# Design review: a minibinder against biliverdin-producing heme oxygenase

The target was a biliverdin-producing heme oxygenase from Alphaproteobacteria.

Target sequence: MISEVHGRLRDATRVDHDRLEARMDILARIVTAESRRELVERFHGLHAEAEAALAPSLASLPGLDFETRRRSVQLAADLATLGGKAVPPSDAAVPAGVAEALGRMYVLEGSTLGGRVIRRTVEARGDSMVGLSFLDPYGDRVGERWRAFLAVLDAQARTPDDVEAMVRGAVAGFHHAERRLCDEPVNV

Starting binder: SKRLERVVELLRDEVPFFPFPIGLRVMEKAEREGDYAELESYFRFLLDLYKSIVGPDNPDVIALERS

Computed backbone of the complex, before any changes:
């Protein structure tokens, strides 16, 4: 069952999603130990930064279970396995409200579905998943977790302004991911 | 395979981050090489993912399981 809010978010962000996917090139970037560690460092920075910015709006939101959806701790463990060090997150702009925060979260949670496909592809090629456990945090429960997240979106989309805020959040979320995963490091 | 193409299309509609280009490349490579075991394995994986999202009673799931 496709949520009406989900359909609107997907359609509104298709260009941003396609640009991120074209730039990300994840299968090429995990080939060497060094490139894999560098990519996982970037994923850790993205999640730690976003989750810190989202916590004020989402940590207590009924039905979301925000703490069970955070991946920054798993990413720190993955990074340590690869010989890297987790860097504390920078301060990031806090979303204006719950709807905008959920739009940001939509990007992070949506990636768990794609991450499961990426894992399958890596394993089918005979490549190692060492340091990549964060891609598939839910395993067989990913569908259940996604449906529960969409129900939260539906519950919080009370007005057209709420949906517009969710769209702004999702667009910002894709831009944040593109900057952290694909752009040159700015201030390391 | 046409059933594999169908499940990829269904997942693209349900998943905002479905890595569609990766899925297409996997299918095209396996078909070109005649790797029927990989085609079947990938189909079953994607069908199970789709089923986990839409449920086992979805008409498309039922139709694909019978193929």
């Amino acid at each position: 069952m496709i949520s009406e809010v989900h359909g609107r978010l997907r359609d509104a962000t298709r260009v941003d999603h396609d640009r991120l996917e074209a730039r990300m090139d994840i299968l090429a970037r995990i080939v060497t130990a060094e490139s894999r560690r560098e990519l996982v460092e970037r994923f850790h920075g993205l999640h730690a930064e976003a989750e810190a910015a989202l916590a004020p709006s989402l940590a207590s939101l009924p039905g979301l279970d925000f703490e069970t959806r955070r991946r920054s701790v798993q990413l720190a463990a993955d990074l340590a396995t690869l010989g890297g060090k987790a860097v504390p997150p920078s301060d990031a702009a806090v979303p204006a409200g719950v709807a905008e925060a959920l739009g940001r979260m939509y990007v992070l949670e949506g990636s768990t579905l794609g991450g499961r496909v990426i894992r399958r592809t890596v394993e089918a090629r005979g490549d190692s998943m060492v340091g990549l456990s964060f891609l598939d945090p839910y395993g067989d429960r990913v569908g259940e977790r996604w449906r529960a997240f969409l129900a939260v979106l539906d519950a919080q989309a009370r007005t057209p302004d709420d949906v517009e805020a969710m769209v702004r959040g999702a667009v910002a979320g894709f831009h944040h991911a593109e900057r952290r995963l694909c752009d040159e490091p700015v201030n390391v | 395979s046409k059933r594999l193409e169908r499940v990829v299309e269904l997942l693209r509609d349900e998943v905002p981050f479905f890595p569609f280009p990766i899925g297409l490349r996997v299918m095209e490579k396996a078909e070109r090489e005649g790797d029927y075991a990989e085609l079947e394995s990938y189909f079953r994986f994607l069908l199970d993912l789709y089923k986990s999202i839409v449920g086992p009673d979805n008409p498309d799931v039922i139709a694909l399981e019978r193929s």

Every structure and binding outcome here was computed, not measured.

## Step 1: p.Phe45Tyr + p.Ile53Leu

In binder helix 3, Phe45 lay against target Arg116, Val117 and Arg120, while Ile53 touched target Leu113 and Trp146 and made a backbone hydrogen bond to Arg147. The variant ranked lower, leaving the starting design as the incumbent.

Tyr45 hydrogen-bonded to the Arg116 backbone but left Val117, and Leu53 lost the Arg147 bond. Either loss may have outweighed the gain.

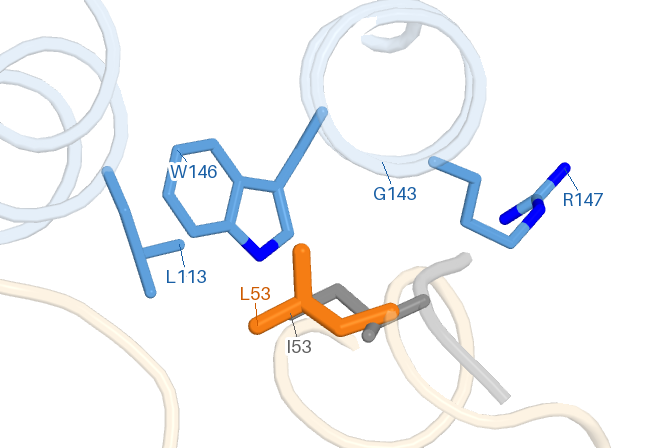
The p.Ile53Leu change beside target Leu113, Trp146 and Arg147, with the old side chain gray, the new one orange and target residues blue. These views use one predicted model apiece and draw its polar contacts as dashes; the text follows the consensus of the predictions, so the two can differ.

## Step 2: p.Phe17Leu + p.Leu49Phe

Phe17, in the binder's loop, touched target His17, and Leu49 in helix 3 grazed target Leu113, Val117 and Val142. The pair was predicted to bind more weakly and was dropped.

Leu17 added target Gly110, Ser111 and Phe174, while Phe49 pressed closer to its neighbors and reached target Arg116. These broader contacts did not explain the decline.

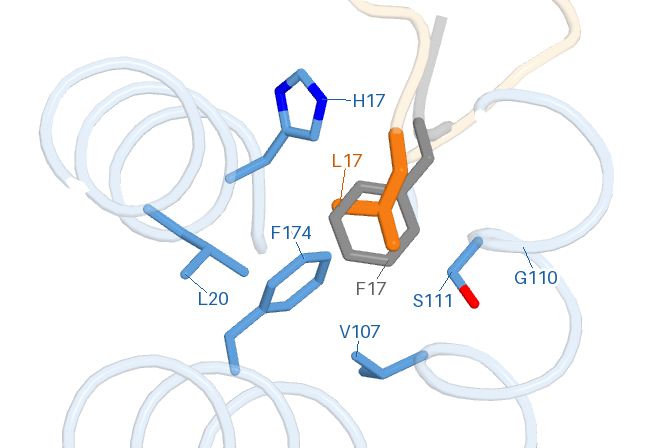
The p.Phe17Leu change among target His17, Gly110, Ser111 and Phe174.

## Step 3: p.Pro16Ala + p.Glu38Asp

Binder loop residue Pro16 rested on target Tyr106, Gly110 and Trp146, and Glu38 in helix 3 formed a salt bridge with target Arg120. The result ranked below the incumbent.

Ala16 kept Tyr106 and gained a backbone hydrogen bond to target His17, but Asp38 had no lasting partner. Aspartate was perhaps too short to reach Arg120, although the loop change could also have contributed.

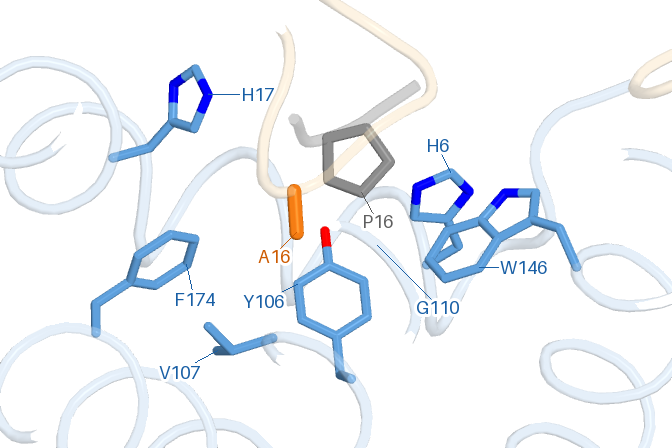
The p.Pro16Ala change near target His17, Tyr106 and Trp146.

## Step 4: p.Ser52Tyr + p.Ile53Asp

Both helix 3 residues made backbone hydrogen bonds to target Arg147, and Ile53 also covered target Leu113 and Trp146. By the model, this design was far less likely to bind, and it was discarded.

Tyr52 kept its bond and added target Val142 and Gly143. Asp53 hydrogen-bonded to Trp146 but lost Leu113 and Arg147. Placing a carboxylate on a hydrophobic patch was the likelier cost, though neither change was tested alone.

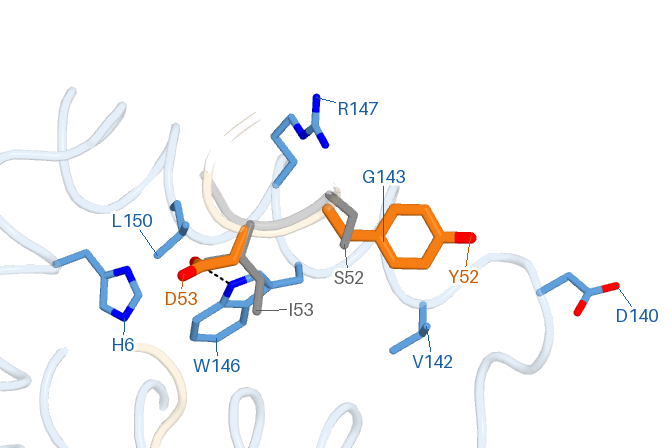
The p.Ser52Tyr + p.Ile53Asp changes near target Val142, Trp146 and Arg147, with the old binder overlaid on the new pose.

## Step 5: p.Pro16Gly + p.Pro21Gln

Binder Pro16 sat against target Tyr106, Gly110 and Trp146, and Pro21 in helix 2 touched target Glu21. The variant was predicted to bind more tightly and became the incumbent.

Gly16 only brushed target Arg10 and His17, while Gln21 added a backbone hydrogen bond to Glu21. Replacing proline frees a backbone NH and relaxes the chain, which may have helped this segment settle. Binder Arg12 also gained a salt bridge with target Asp18, but that had appeared in lower-ranked variants too.

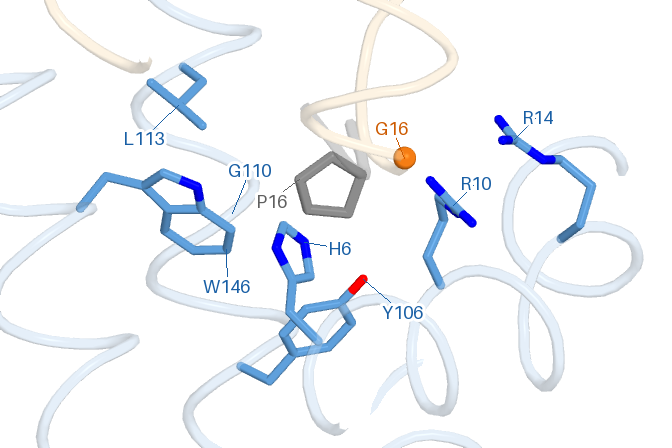
The p.Pro16Gly change near target Arg10, Tyr106, Gly110 and Trp146.

## Step 6: p.Ser41Glu + p.Tyr42Phe

In binder helix 3, Ser41 hydrogen-bonded to target Arg120 and Tyr42 leaned on it. The ranking was essentially unchanged, so the incumbent stayed.

Glu41 scarcely reached Arg120, while Phe42 added target Val117 and binder Ile22 met target Ile118. Extra hydrophobic contact may have offset the lost bond.

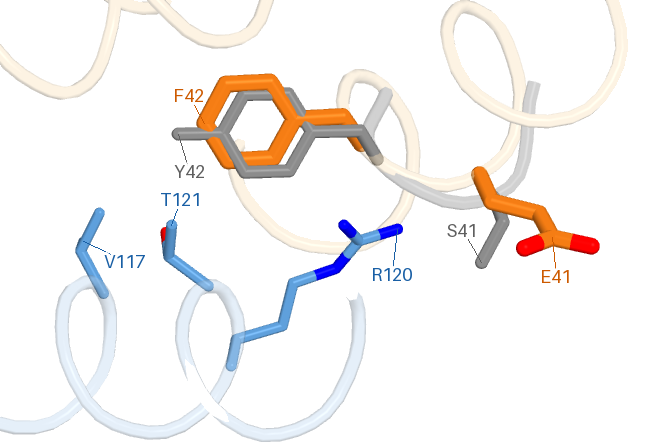
The p.Ser41Glu + p.Tyr42Phe changes beside target Val117, Arg120 and Thr121.

## Step 7: p.Phe17Asn + p.Tyr42Glu

The incumbent's Phe17 nestled among target His17, Val107, Gly110, Ser111 and Phe174, and its Tyr42 flanked target Arg120. This pair ranked lower and was set aside.

Asn17 covered less surface but made a backbone hydrogen bond to His17. Glu42 formed a salt bridge with Arg120 as binder Glu38 lost its own, suggesting that the two acids competed for one arginine.

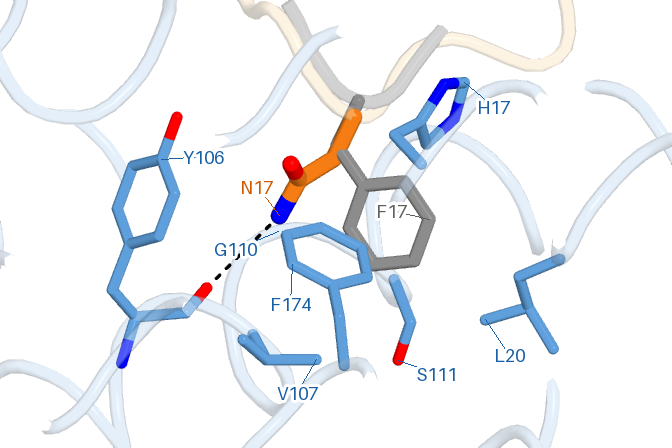
The p.Phe17Asn change among target His17, Gly110 and Phe174.

## Step 8: p.Phe17Asn + p.Tyr42Leu

The same binder residues were replaced: Phe17 in the pocket by target His17, and Tyr42 beside target Arg120. Predicted binding stayed about level, and neither change was kept.

Asn17 again bonded to His17 and also to the backbone of target Val107, while Leu42 stayed against Arg120. Since both steps shared Asn17, the comparison pointed to Glu42 as the liability in step 7.

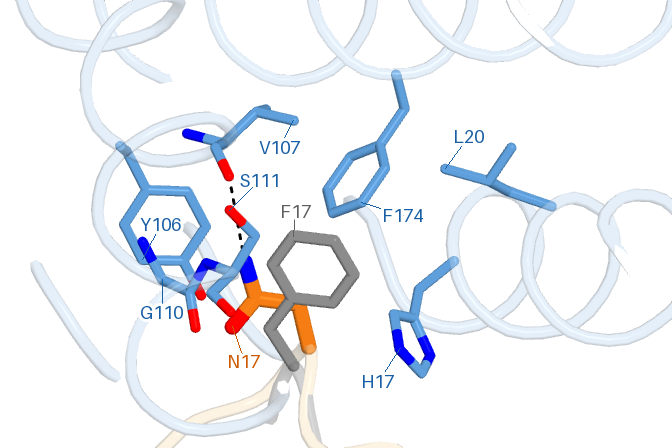
The p.Phe17Asn change beside target His17, Val107 and Phe174.

## Step 9: p.Arg12Gln + p.Glu38Gln

Arg12, in binder helix 1, paired with target Asp18 but lay near the like-charged target Arg14. Binder Glu38 paired with target Arg120. The variant was predicted to bind more weakly than the incumbent.

Both glutamines made only glancing contacts. Losing the salt bridges probably cost more than relieving the repulsion gained.

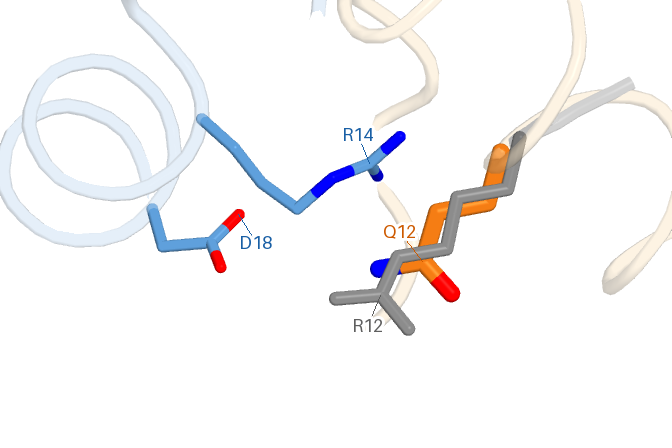
The p.Arg12Gln change near target Arg14 and Asp18.

## Step 10: p.Phe45Met + p.Leu49Met

Binder Phe45 spanned target Arg116, Val117 and Arg120, with Leu49 loosely facing target Leu113, Val117 and Val142. The double methionine ranked far lower and was rejected.

Met45 lost Arg116, although Met49 reached it and Leu113. Elsewhere, binder Arg12 lost target Asp18, and binder Tyr42 replaced Ile22 against target Thr121. Flexible side chains may have seated helix 3 less well than the flat ring and its leucine neighbor.

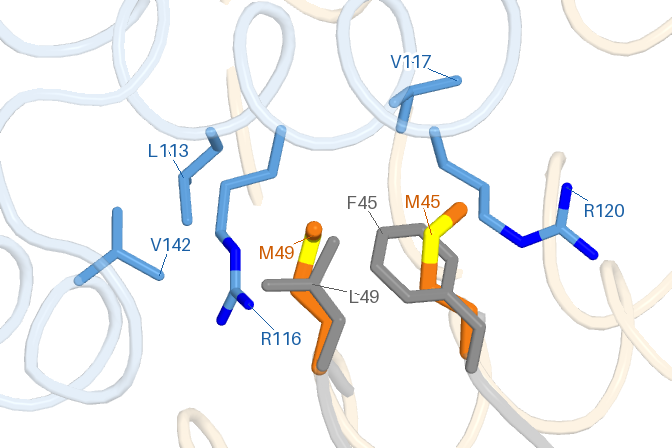
The p.Phe45Met + p.Leu49Met changes facing target Leu113, Arg116, Val117 and Arg120.

## Step 11: p.Glu14Arg + p.Glu38Ile

Glu14 in binder helix 1 touched target Ile2, and Glu38 held target Arg120. The model made this design less likely to bind, so the incumbent remained.

The binder's new Arg14 kept Ile2 and hydrogen-bonded to target Met1 and Trp146, while binder Phe17 shifted away from target Val107 and Gly110. Ile38 made no stable contact. Losing the Arg120 salt bridge was again a plausible cause, though not an isolated one.

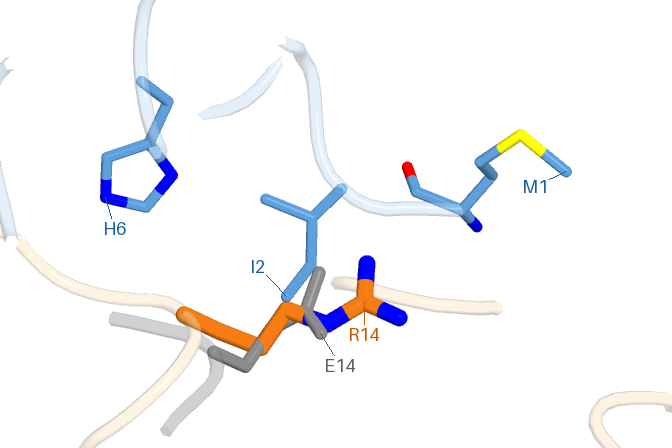
The p.Glu14Arg change beside target Met1, Ile2 and His6.

## Step 12: p.Arg12Gln + p.Phe18Met

Binder Arg12 bridged to target Asp18 near target Arg14, and loop residue Phe18 touched target Val117. The variant ranked about even and was not adopted.

Gln12 made a backbone hydrogen bond to target Arg14, and Met18 retained Val117. The Asp18 bridge thus seemed dispensable, making p.Glu38Gln the likelier problem in step 9.

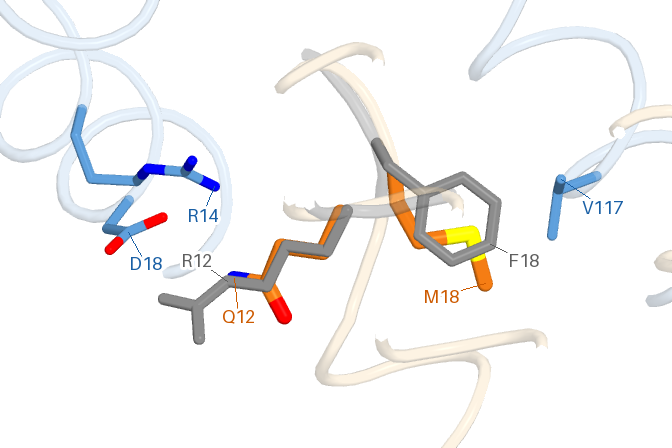
The p.Arg12Gln + p.Phe18Met changes with target Arg14, Asp18 and Val117.

## Step 13: p.Glu14Tyr + p.Phe17Asn

Binder Glu14 lay on target Ile2, and Phe17 occupied the pocket between target His17, Val107 and Phe174. Predicted binding hardly moved, and the incumbent stood.

Tyr14 added target His6, while Asn17 gave up target Val107 and Ser111. Backbone hydrogen bonds formed from binder positions 14 to 17 to target His6, Tyr106 and His17, possibly compensating for the lost packing.

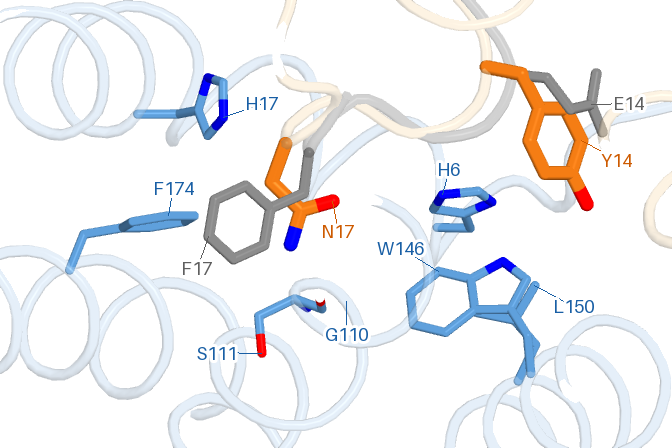
The p.Glu14Tyr + p.Phe17Asn changes near target His6, His17, Gly110 and Phe174.

## Step 14: p.Phe20Tyr + p.Ser41Asp

Phe20 in binder helix 2 made a backbone hydrogen bond to target Glu21, and Ser41 bonded to target Arg120. By the model, binding was about equally likely, so nothing was carried forward.

Tyr20 kept the backbone bond, which should depend little on an added ring hydroxyl. Asp41 merely skimmed Arg120, suggesting, like step 6, that the serine's bond was not essential.

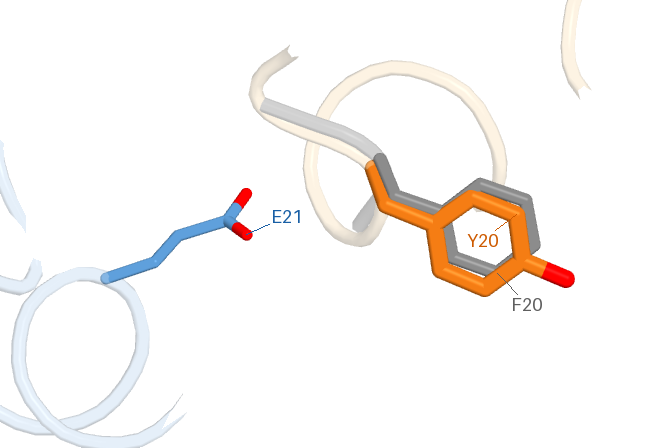
The p.Phe20Tyr change beside target Glu21.

## Step 15: p.Glu5Arg + p.Glu14Tyr

In binder helix 1, Glu5 had no persistent partner on the target, and Glu14 touched target Ile2. The pair ranked higher and became the incumbent.

Tyr14 kept Ile2 and gained a backbone hydrogen bond to target Arg10, while binder Phe17 left target His17. Arg5 stayed out of the interface. An aromatic ring may suit Ile2 better than an acid, but Tyr14 had brought no net gain alongside Asn17, and an indirect effect of Arg5 remained possible.

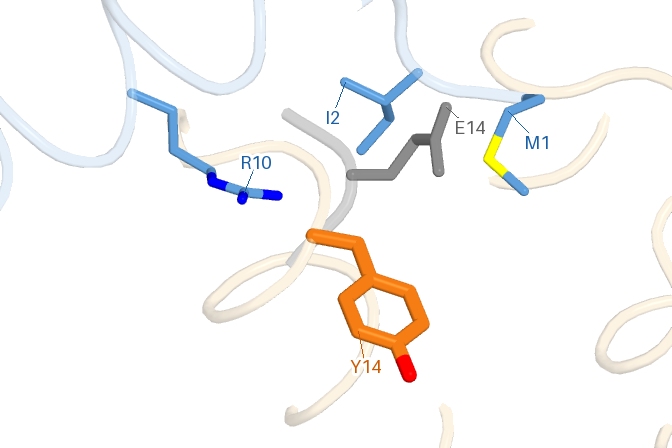
The p.Glu14Tyr change beside target Met1, Ile2 and Arg10.

## The final design: p.Glu5Arg + p.Glu14Tyr + p.Pro16Gly + p.Pro21Gln

The best design combined steps 5 and 15. It ranked far higher than the start, with a confidently predicted interface.

Final binder: SKRLRRVVELLRDYVGFFPFQIGLRVMEKAEREGDYAELESYFRFLLDLYKSIVGPDNPDVIALERS

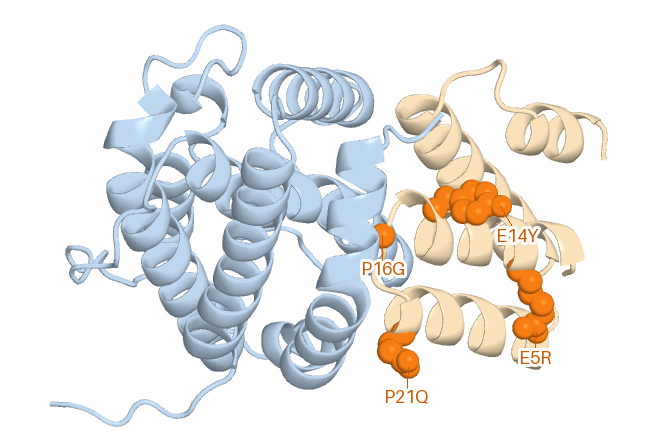
The final complex, with the target pale blue, the binder pale orange and side chains differing from the start as orange spheres.

## What the predictions favored

Along helix 3, the predictions favored Glu38 paired with target Arg120, Phe45 across target Arg116, Val117 and Arg120, and hydrophobic Ile53 on target Leu113. Every variant replacing one of these, or binder Leu49, ranked lower, although changes always came in pairs. Binder position 42 accepted tyrosine, phenylalanine or leucine, and position 41 seemed tolerant.

Elsewhere on the binder, they favored Tyr14 beside target Ile2 (together with Arg5), and Gly16 with Gln21 in place of the prolines. Positions 20 and 21 offered backbone hydrogen bonds to target Glu21. Phe17 ended among target Tyr106, Val107, Gly110, Leu113, Trp146 and Phe174, though asparagine had been tolerated in some combinations. Binder Pro19 and Ile22 supplied further packing but were never varied.

The choices the predictions discouraged were an acid at binder position 42 or 53, a shorter or uncharged residue at 38, and methionines at both 45 and 49.